The target is a DUF721 domain-containing protein from a Cytophagales bacterium, possibly just one domain of it. The site is mostly helical, with a hydrophobic patch bordered by lysines and an aspartate.

Target sequence: MAFGRNSKPTYRKSVAVTAGDAIAELLKLYQLEGKFNETFVVANWEKIMGKTISSRTEKIFFKDKLMFLKLSSSPLKKDMMLSKQTIIDLINKEAGAKVVEDVVFL

The binder is a nanobody, and it starts as: EVQLVESGGGLVQAGESLRLSCAASGSIEGVLEEGWYRQPPGKQREGVAAILLKIIPHYAESVKGRFAISKANAKNTVYLQMNSLRPEDTAVYYCKVETDDDEYWGQGTQVTVSS

Computed backbone of the complex, before any changes:
Amino acid sequence: MAFGRNSKPTYRKSVAVTAGDAIAELLKLYQLEGKFNETFVVANWEKIMGKTISSRTEKIFFKDKLMFLKLSSSPLKKDMMLSKQTIIDLINKEAGAKVVEDVVFL
Amino acid sequence: EVQLVESGGGLVQAGESLRLSCAASGSIEGVLEEGWYRQPPGKQREGVAAILLKIIPHYAESVKGRFAISKANAKNTVYLQMNSLRPEDTAVYYCKVETDDDEYWGQGTQVTVSS
Repeated sequence: MAFGRNSKPTYRKSVAVTAGDAIAELLKLYQLEGKFNETFVVANWEKIMGKTISSRTEKIFFKDKLMFLKLSSSPLKKDMMLSKQTIIDLINKEAGAKVVEDVVFL
Repeated sequence: EVQLVESGGGLVQAGESLRLSCAASGSIEGVLEEGWYRQPPGKQREGVAAILLKIIPHYAESVKGRFAISKANAKNTVYLQMNSLRPEDTAVYYCKVETDDDEYWGQGTQVTVSS
């Protein structure tokens, strides 16, 4: 009896019923997780990128793992374009998943 | 509690240089921006130079090419090298560090550029 490790029950969900059902459920979870991760990035934009970038961000949206980003400051846009890969890496790190493959600056 | 300590301000002639320093009293985790703001007499505080996301230098257009921001990570110190100073650069200069949870400001240091 392993009392000290988990003294309170936690909720666990079994997602598998048959092999076919498990595969279908895994694919569904991947699609939902992807959309959730995109929403997380948008909802937490200021916490990820800071106030200077967030206050100058007019529009963010995703299409096929491309993040489209419209900024109100051309000098900021140019400086960010020079560091595009670092921005991609930061966003994916904060999301805990590969949400962004490339950024398109509008 | 981490504190930012500014130094290097003063009175100089137009065309001269100053180097501002901002030392943090300890490590700050999760830095999103570190840099310098200034408040000219009778005007609102404005951004001068920053290192965004630890690696992206960004400058106000009025100082680009004259000012350079840098950081010595081992000293937790951010520098602002100000060259070719002009009377319109006269202001109180403030150091800022922003994290995802907090915003730290120094006390301000006066820079006065006489003609």

Every structure and binding effect here is computed, and none is measured. Residues are numbered sequentially along each chain, not by an antibody scheme. Each variant mutates the binder and is compared with the running best, initially the starting design.

Begin in the binder's CDR2 loop, where Leu53 rests against the target's Met49, Ile53 and Leu90. Would changing leucine 53 to aspartate give us a better binder?

Result: No, the prediction is a far worse one. The variant cannot be placed reliably on the target, probably because a charged carboxylate is costly to bury among three hydrophobic side chains.

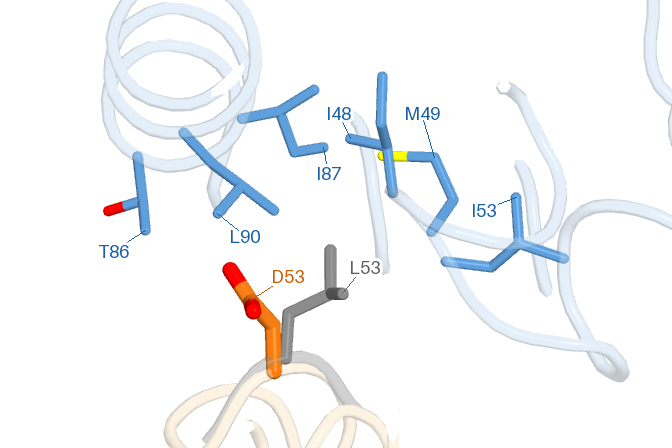
Leucine 53 to aspartate is laid onto the earlier pose near target Met49, Ile53 and Leu90, with the old side chain gray, the new one orange and target residues blue. Each close-up shows one of several predicted models, with close polar atoms joined by dashes; the discussion ignores those that don't recur across predictions.

Binder Glu29, in CDR1, has no consistent contact with the target. Is glutamate 29 to threonine positive, negative or null for affinity?

Result: Positive, by prediction, and this variant becomes the running best. Thr29 makes no lasting contact either, so the contacts do not explain the gain.

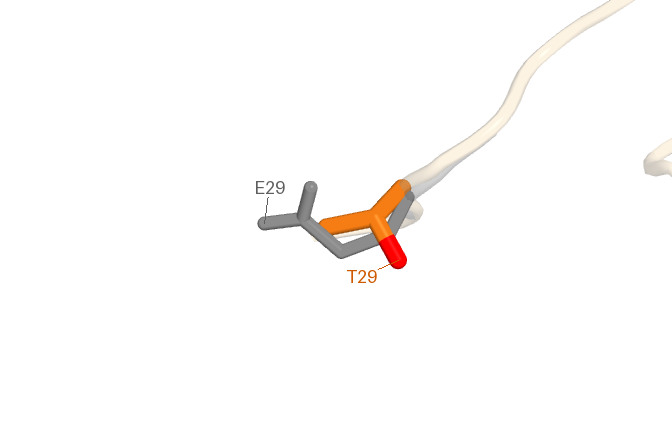
Glutamate 29 to threonine is shown, with no target residue near enough to draw.

In CDR3, Glu98 lies against the target's Gly50 and Lys51 and hydrogen-bonds to that lysine's backbone. Would glutamate 98 to asparagine hurt binding?

Result: Yes, it is predicted to hurt badly. Asn98 only grazes Lys51, and new hydrogen bonds from binder Glu33 to the backbone of target Lys51 and Thr52 do not compensate. Asparagine may be too short, and it gives up a negative charge beside a lysine.

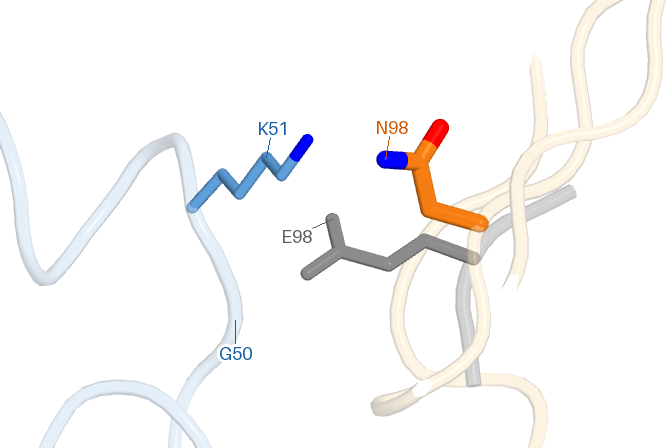
Glutamate 98 to asparagine is shown beside target Gly50 and Lys51.

Back in CDR2, Ile55 touches the target's Thr86, while Ile56 sits against its Asp79, Ser83 and Ile87. Would isoleucine 55 to glycine with isoleucine 56 to valine make a better binder?

Result: No, we expect a much worse one, and no dependable pose emerges. Both mutations remove hydrophobic surface, and glycine may loosen the loop, but we cannot divide the blame.

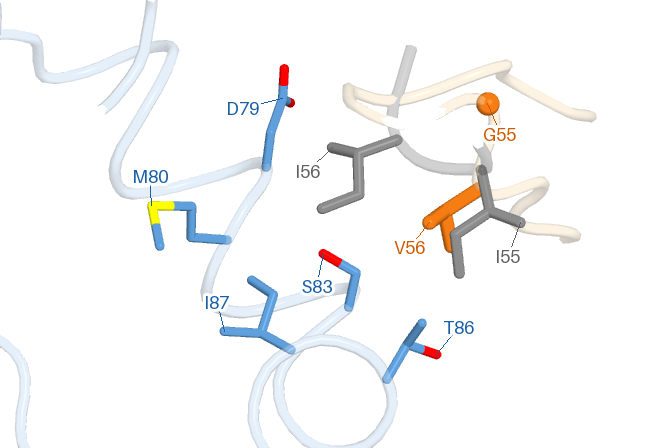
Isoleucine 55 to glycine and isoleucine 56 to valine appear with target Asp79, Ser83, Thr86 and Ile87.

Leu32 of CDR1 contacts the target's Ile48 and Gly50 in the running best, and binder Leu53 meets target Met49, Ile53 and Leu90. How would you rate leucine 32 to aspartate together with leucine 53 to proline?

Result: Strongly negative for predicted affinity. The model finds no convincing way to seat the binder. Aspartate puts charge where a leucine packs, and proline may distort CDR2, so either could be responsible.

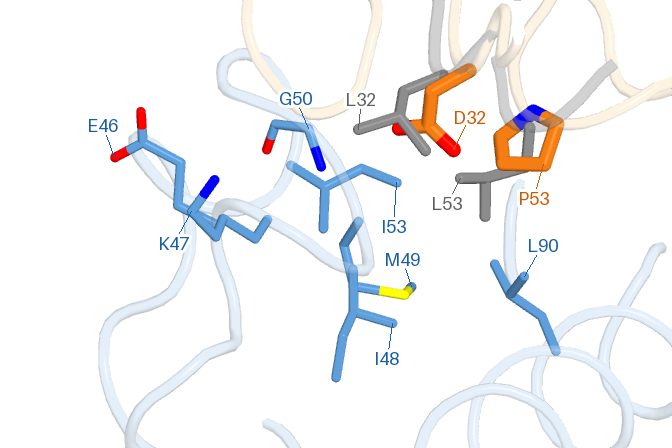
Leucine 32 to aspartate and leucine 53 to proline are laid onto the earlier pose near target Ile48, Met49, Gly50, Ile53 and Leu90.

His58, in CDR2, leans on the target's Pro75 and Leu76 and hydrogen-bonds to its Asp79. Would histidine 58 to tryptophan hurt how the binder sticks?

Result: Yes, the computed loss is large, and the binder's placement becomes uncertain. The larger ring probably cannot fit while preserving the hydrogen bond.

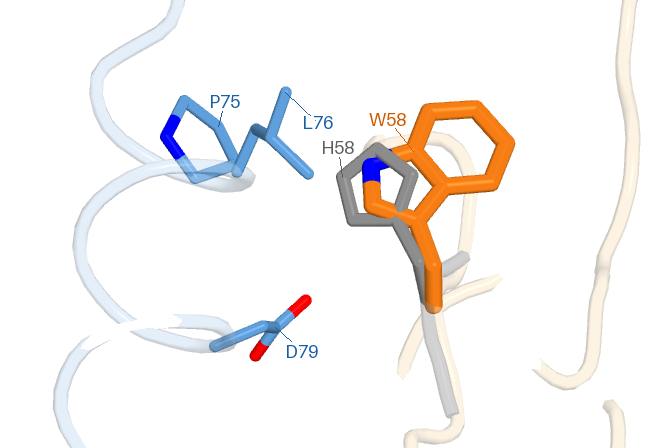
Histidine 58 to tryptophan is laid onto the earlier pose beside target Pro75, Leu76 and Asp79.

Asp100, in CDR3, uses its backbone to hydrogen-bond to the target's Lys47. Would ordering aspartate 100 to leucine get us a better binder?

Result: No, a far worse one is predicted. Leu100 packs against Lys47, but binder Asp101 loses its salt bridge to that lysine. A bulky hydrophobic group may disturb how this acidic loop meets the target.

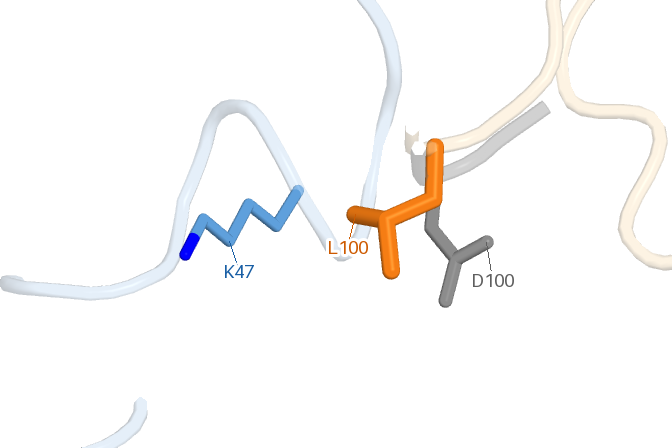
Aspartate 100 to leucine is shown with target Lys47.

Along with Asp100's bond to target Lys47, CDR3 has a salt bridge from Glu103 to target Lys51. Is aspartate 100 to asparagine plus glutamate 103 to serine positive, negative or null?

Result: Negative for modelled affinity. Asn100 hydrogen-bonds to the backbone of Lys47, while Ser103 scarcely reaches Lys51. The missing salt bridge is a plausible cause, though neither mutation is tested alone.

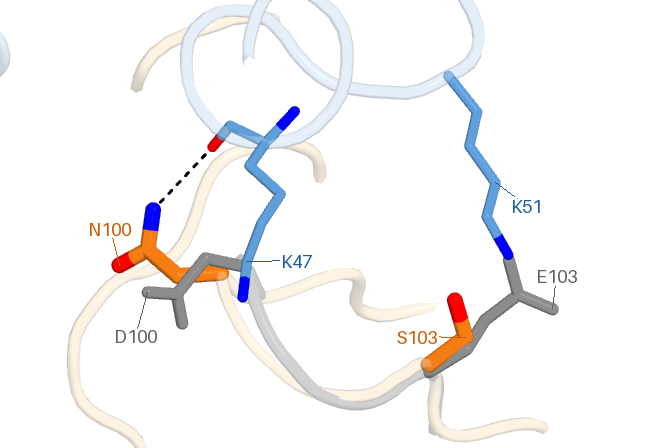
Aspartate 100 to asparagine and glutamate 103 to serine appear with target Lys47 and Lys51.

Consider binder Ile56 again, whose target neighbours are Asp79, Ser83 and Ile87. Would isoleucine 56 to arginine weaken binding?

Result: Yes, severely, according to the prediction. The binder adopts a different pose, with Arg56 against target Leu29. Although arginine could in principle pair with Asp79, the original space seems unable to hold such a long, charged side chain.

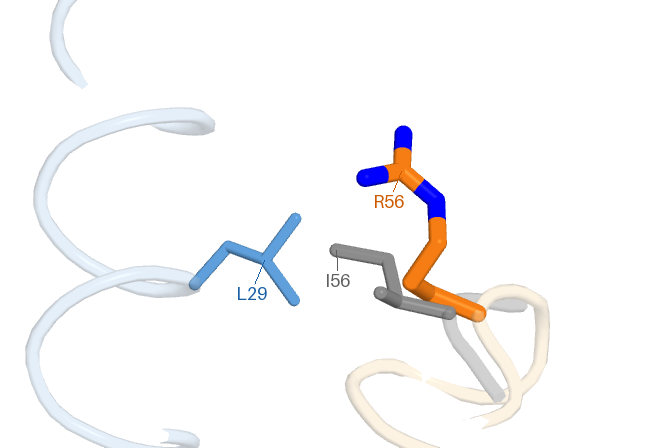
Isoleucine 56 to arginine is shown near target Leu29, with the earlier binder laid onto the variant's pose.

Return to binder Asp100 and its backbone hydrogen bond to target Lys47. Would aspartate 100 to serine improve on the running best?

Result: Yes, a better binder is predicted, and Ser100 is carried forward with Thr29. Serine packs against Lys47, but so does leucine, so that contact alone cannot explain the gain. A small polar side chain may simply fit this loop more comfortably.

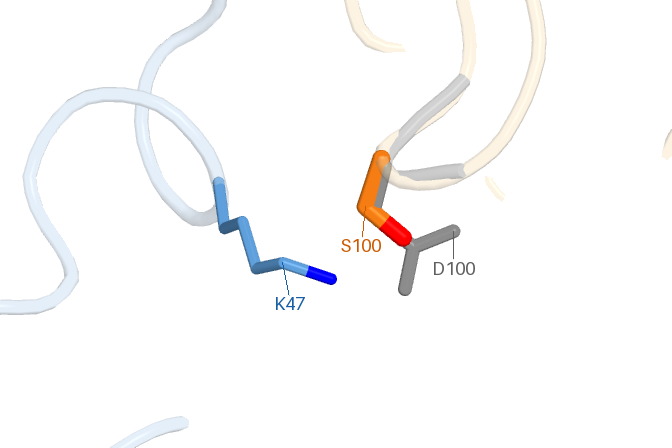
Aspartate 100 to serine is shown with target Lys47.

Ile55 of CDR2 rests on the target's Thr86. How would you rate isoleucine 55 to leucine for affinity?

Result: Negative, as computed. Leu55 still meets Thr86, while binder Ile56 loses a contact with target Met80 that it has in the running best. The different branching may nudge the loop, though that lost contact need not be the cause.

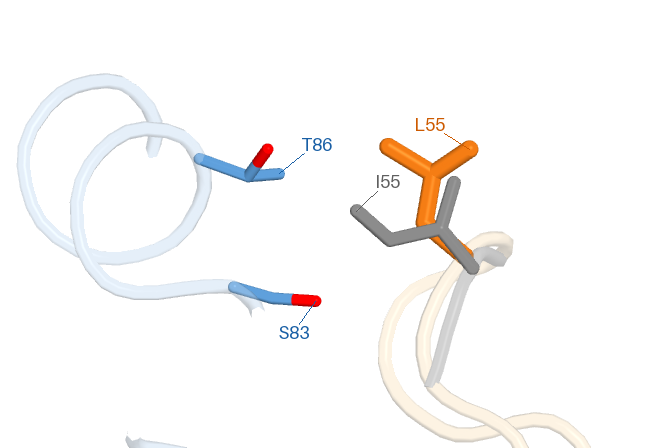
Isoleucine 55 to leucine is shown beside target Ser83 and Thr86.

Also in CDR2, Leu52 covers the target's Thr52 and Ile53, and Ile56 touches its Asp79, Met80, Ser83 and Ile87. Would leucine 52 to asparagine with isoleucine 56 to threonine hurt binding?

Result: Yes, it is expected to hurt a great deal, and no trustworthy pose remains. Making both side chains polar probably undermines the hydrophobic centre of the interface, although their separate effects are unknown.

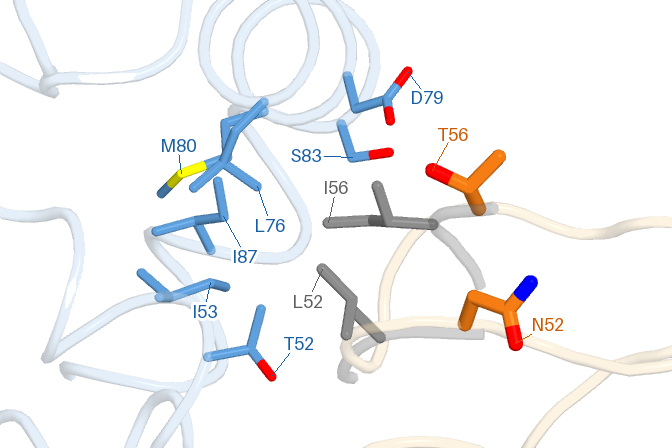
Leucine 52 to asparagine and isoleucine 56 to threonine appear with target Thr52, Ile53, Asp79, Met80, Ser83 and Ile87.

Binder Leu32 lies on target Gly50, and binder Ile55 on target Thr86. Would leucine 32 to glutamate plus isoleucine 55 to glutamate give us a better binder?

Result: No, the model predicts a far worse one. Both contacts persist, and Glu55 adds a hydrogen bond to Thr86, while binder Ile56 loses target Met80. Drawing either carboxylate partly out of water may cost more than a hydrogen bond repays.

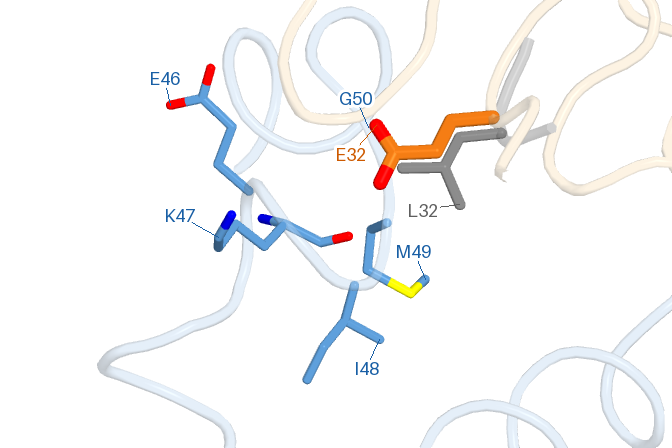
Leucine 32 to glutamate is shown beside the target stretch from Glu46 to Gly50.

In CDR3, Ser100 now contacts target Lys47, and Glu103 still pairs with target Lys51. Is serine 100 to asparagine with glutamate 103 to glutamine positive, negative or null?

Result: Negative for predicted affinity. Asn100 bonds to the backbone of Lys47, and Gln103 only brushes Lys51. Glutamine keeps glutamate's length, which suggests that the charge matters, but both variants that remove it also carry Asn100.

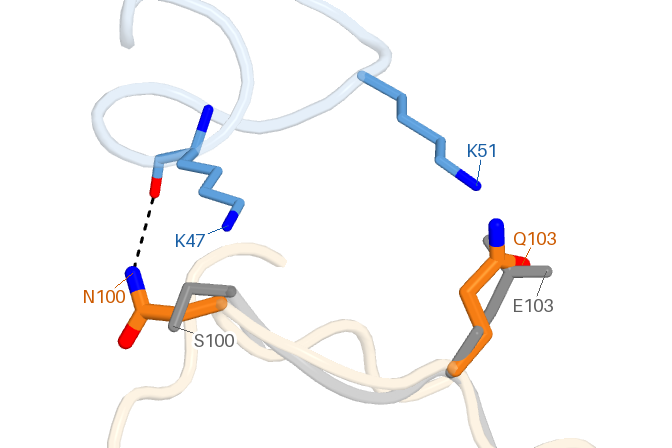
Serine 100 to asparagine and glutamate 103 to glutamine appear with target Lys47 and Lys51.

Pro57 and Tyr59, in CDR2, make only glancing contact with the target's Asp79. Would proline 57 to isoleucine with tyrosine 59 to isoleucine hurt binding?

Result: No, the prediction shows no real effect, and the running best stays. Both isoleucines remain at the fringe of Asp79, consistent with these positions contributing little direct contact.

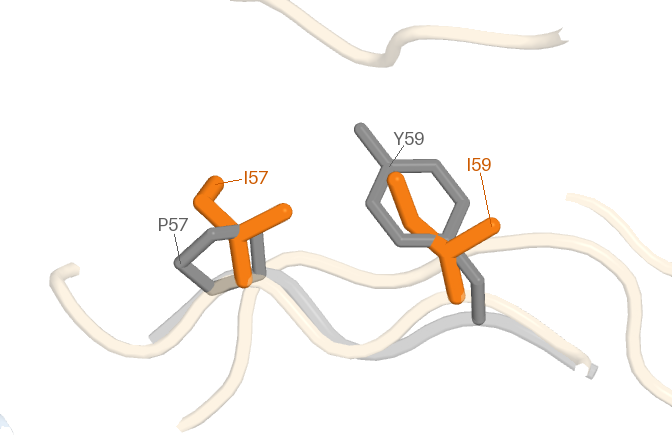
Proline 57 to isoleucine and tyrosine 59 to isoleucine are shown, with no target residue near enough to draw.

Stay with binder Tyr59 and its faint contact with target Asp79. Would tyrosine 59 to aspartate make a better binder?

Result: No, a worse one is expected. Asp59 has no stable contact with the target. Since isoleucine is tolerated here in the previous pair, the trouble may be repulsion from Asp79 or poorer support for the loop.

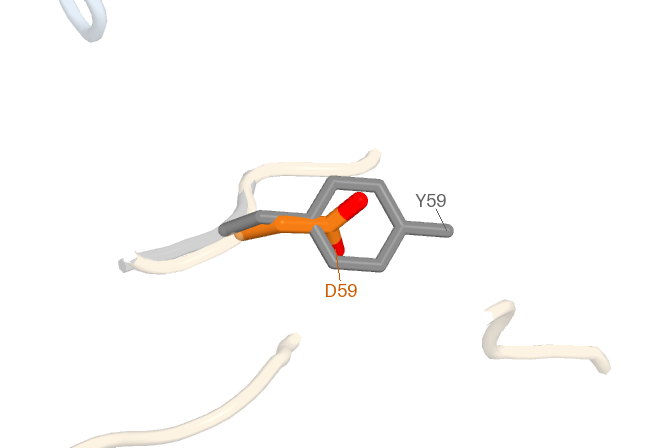
Tyrosine 59 to aspartate is shown, with no target residue near enough to draw.

Ile55 in CDR2 sits against target Thr86, while Asp102 in CDR3 has no regular partner on the target. How would you rate isoleucine 55 to serine with aspartate 102 to asparagine?

Result: Positive for computed affinity, and both mutations join the running best. Ser55 only skims target Ser83 and Thr86, Asn102 finds no steady partner, and binder Ile56 loses target Met80, so that contact appears dispensable. The contacts do not explain the gain, and neither mutation can be credited alone.

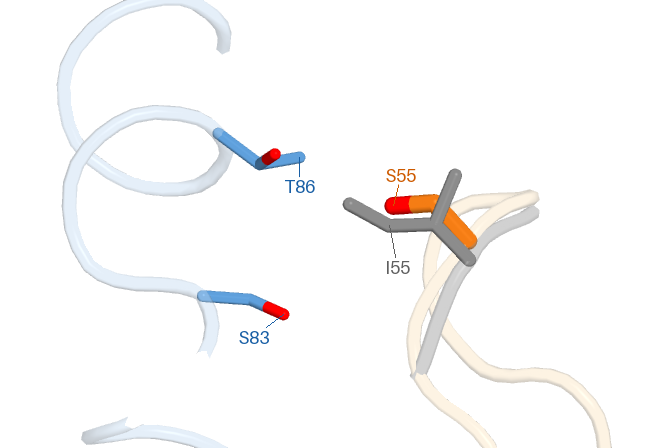
Isoleucine 55 to serine is shown beside target Ser83 and Thr86.

That variant is the overall best, carrying glutamate 29 to threonine, isoleucine 55 to serine, aspartate 100 to serine and aspartate 102 to asparagine. It is predicted to bind far better than the starting design, and its interface is modelled with confidence.

Final sequence: EVQLVESGGGLVQAGESLRLSCAASGSITGVLEEGWYRQPPGKQREGVAAILLKSIPHYAESVKGRFAISKANAKNTVYLQMNSLRPEDTAVYYCKVETSDNEYWGQGTQVTVSS

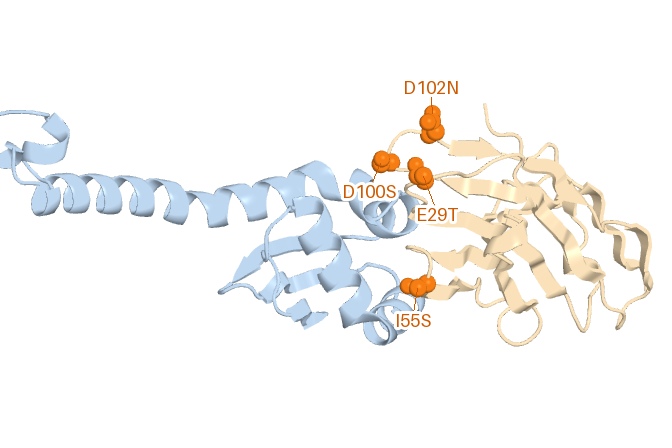
The whole final complex is shown with the target pale blue, the binder pale orange and the side chains that differ from the start as orange spheres.

So what does this target want from a binder? The predictions favor a hydrophobic centre in CDR2, with Leu52 on target Thr52 and Ile53, Leu53 on target Met49, Ile53 and Leu90, and Ile56 on target Asp79, Ser83 and Ile87. Beside it, binder His58 offers a compact ring that hydrogen-bonds to Asp79. In CDR3, they favor Glu98 and probably Glu103 facing target Lys51, with a small serine at 100 against target Lys47. Binder Leu32, Glu33 and Glu61 add contacts with target Gly50, Thr52 and Pro75 respectively, though the first is mutated only in pairs and the others not at all.

The predictions argue against charge at binder positions 53 and 56, bulky replacements at 58 and 100, asparagine at 98 and aspartate at 59. Position 55 is less clear, faring worse with leucine yet accepting serine alongside Asn102. Each predicted gain removes an acidic side chain that forms no salt bridge with the target, which suggests trimming spare negative charge at the edges while keeping the hydrophobic centre and the glutamates that engage Lys51.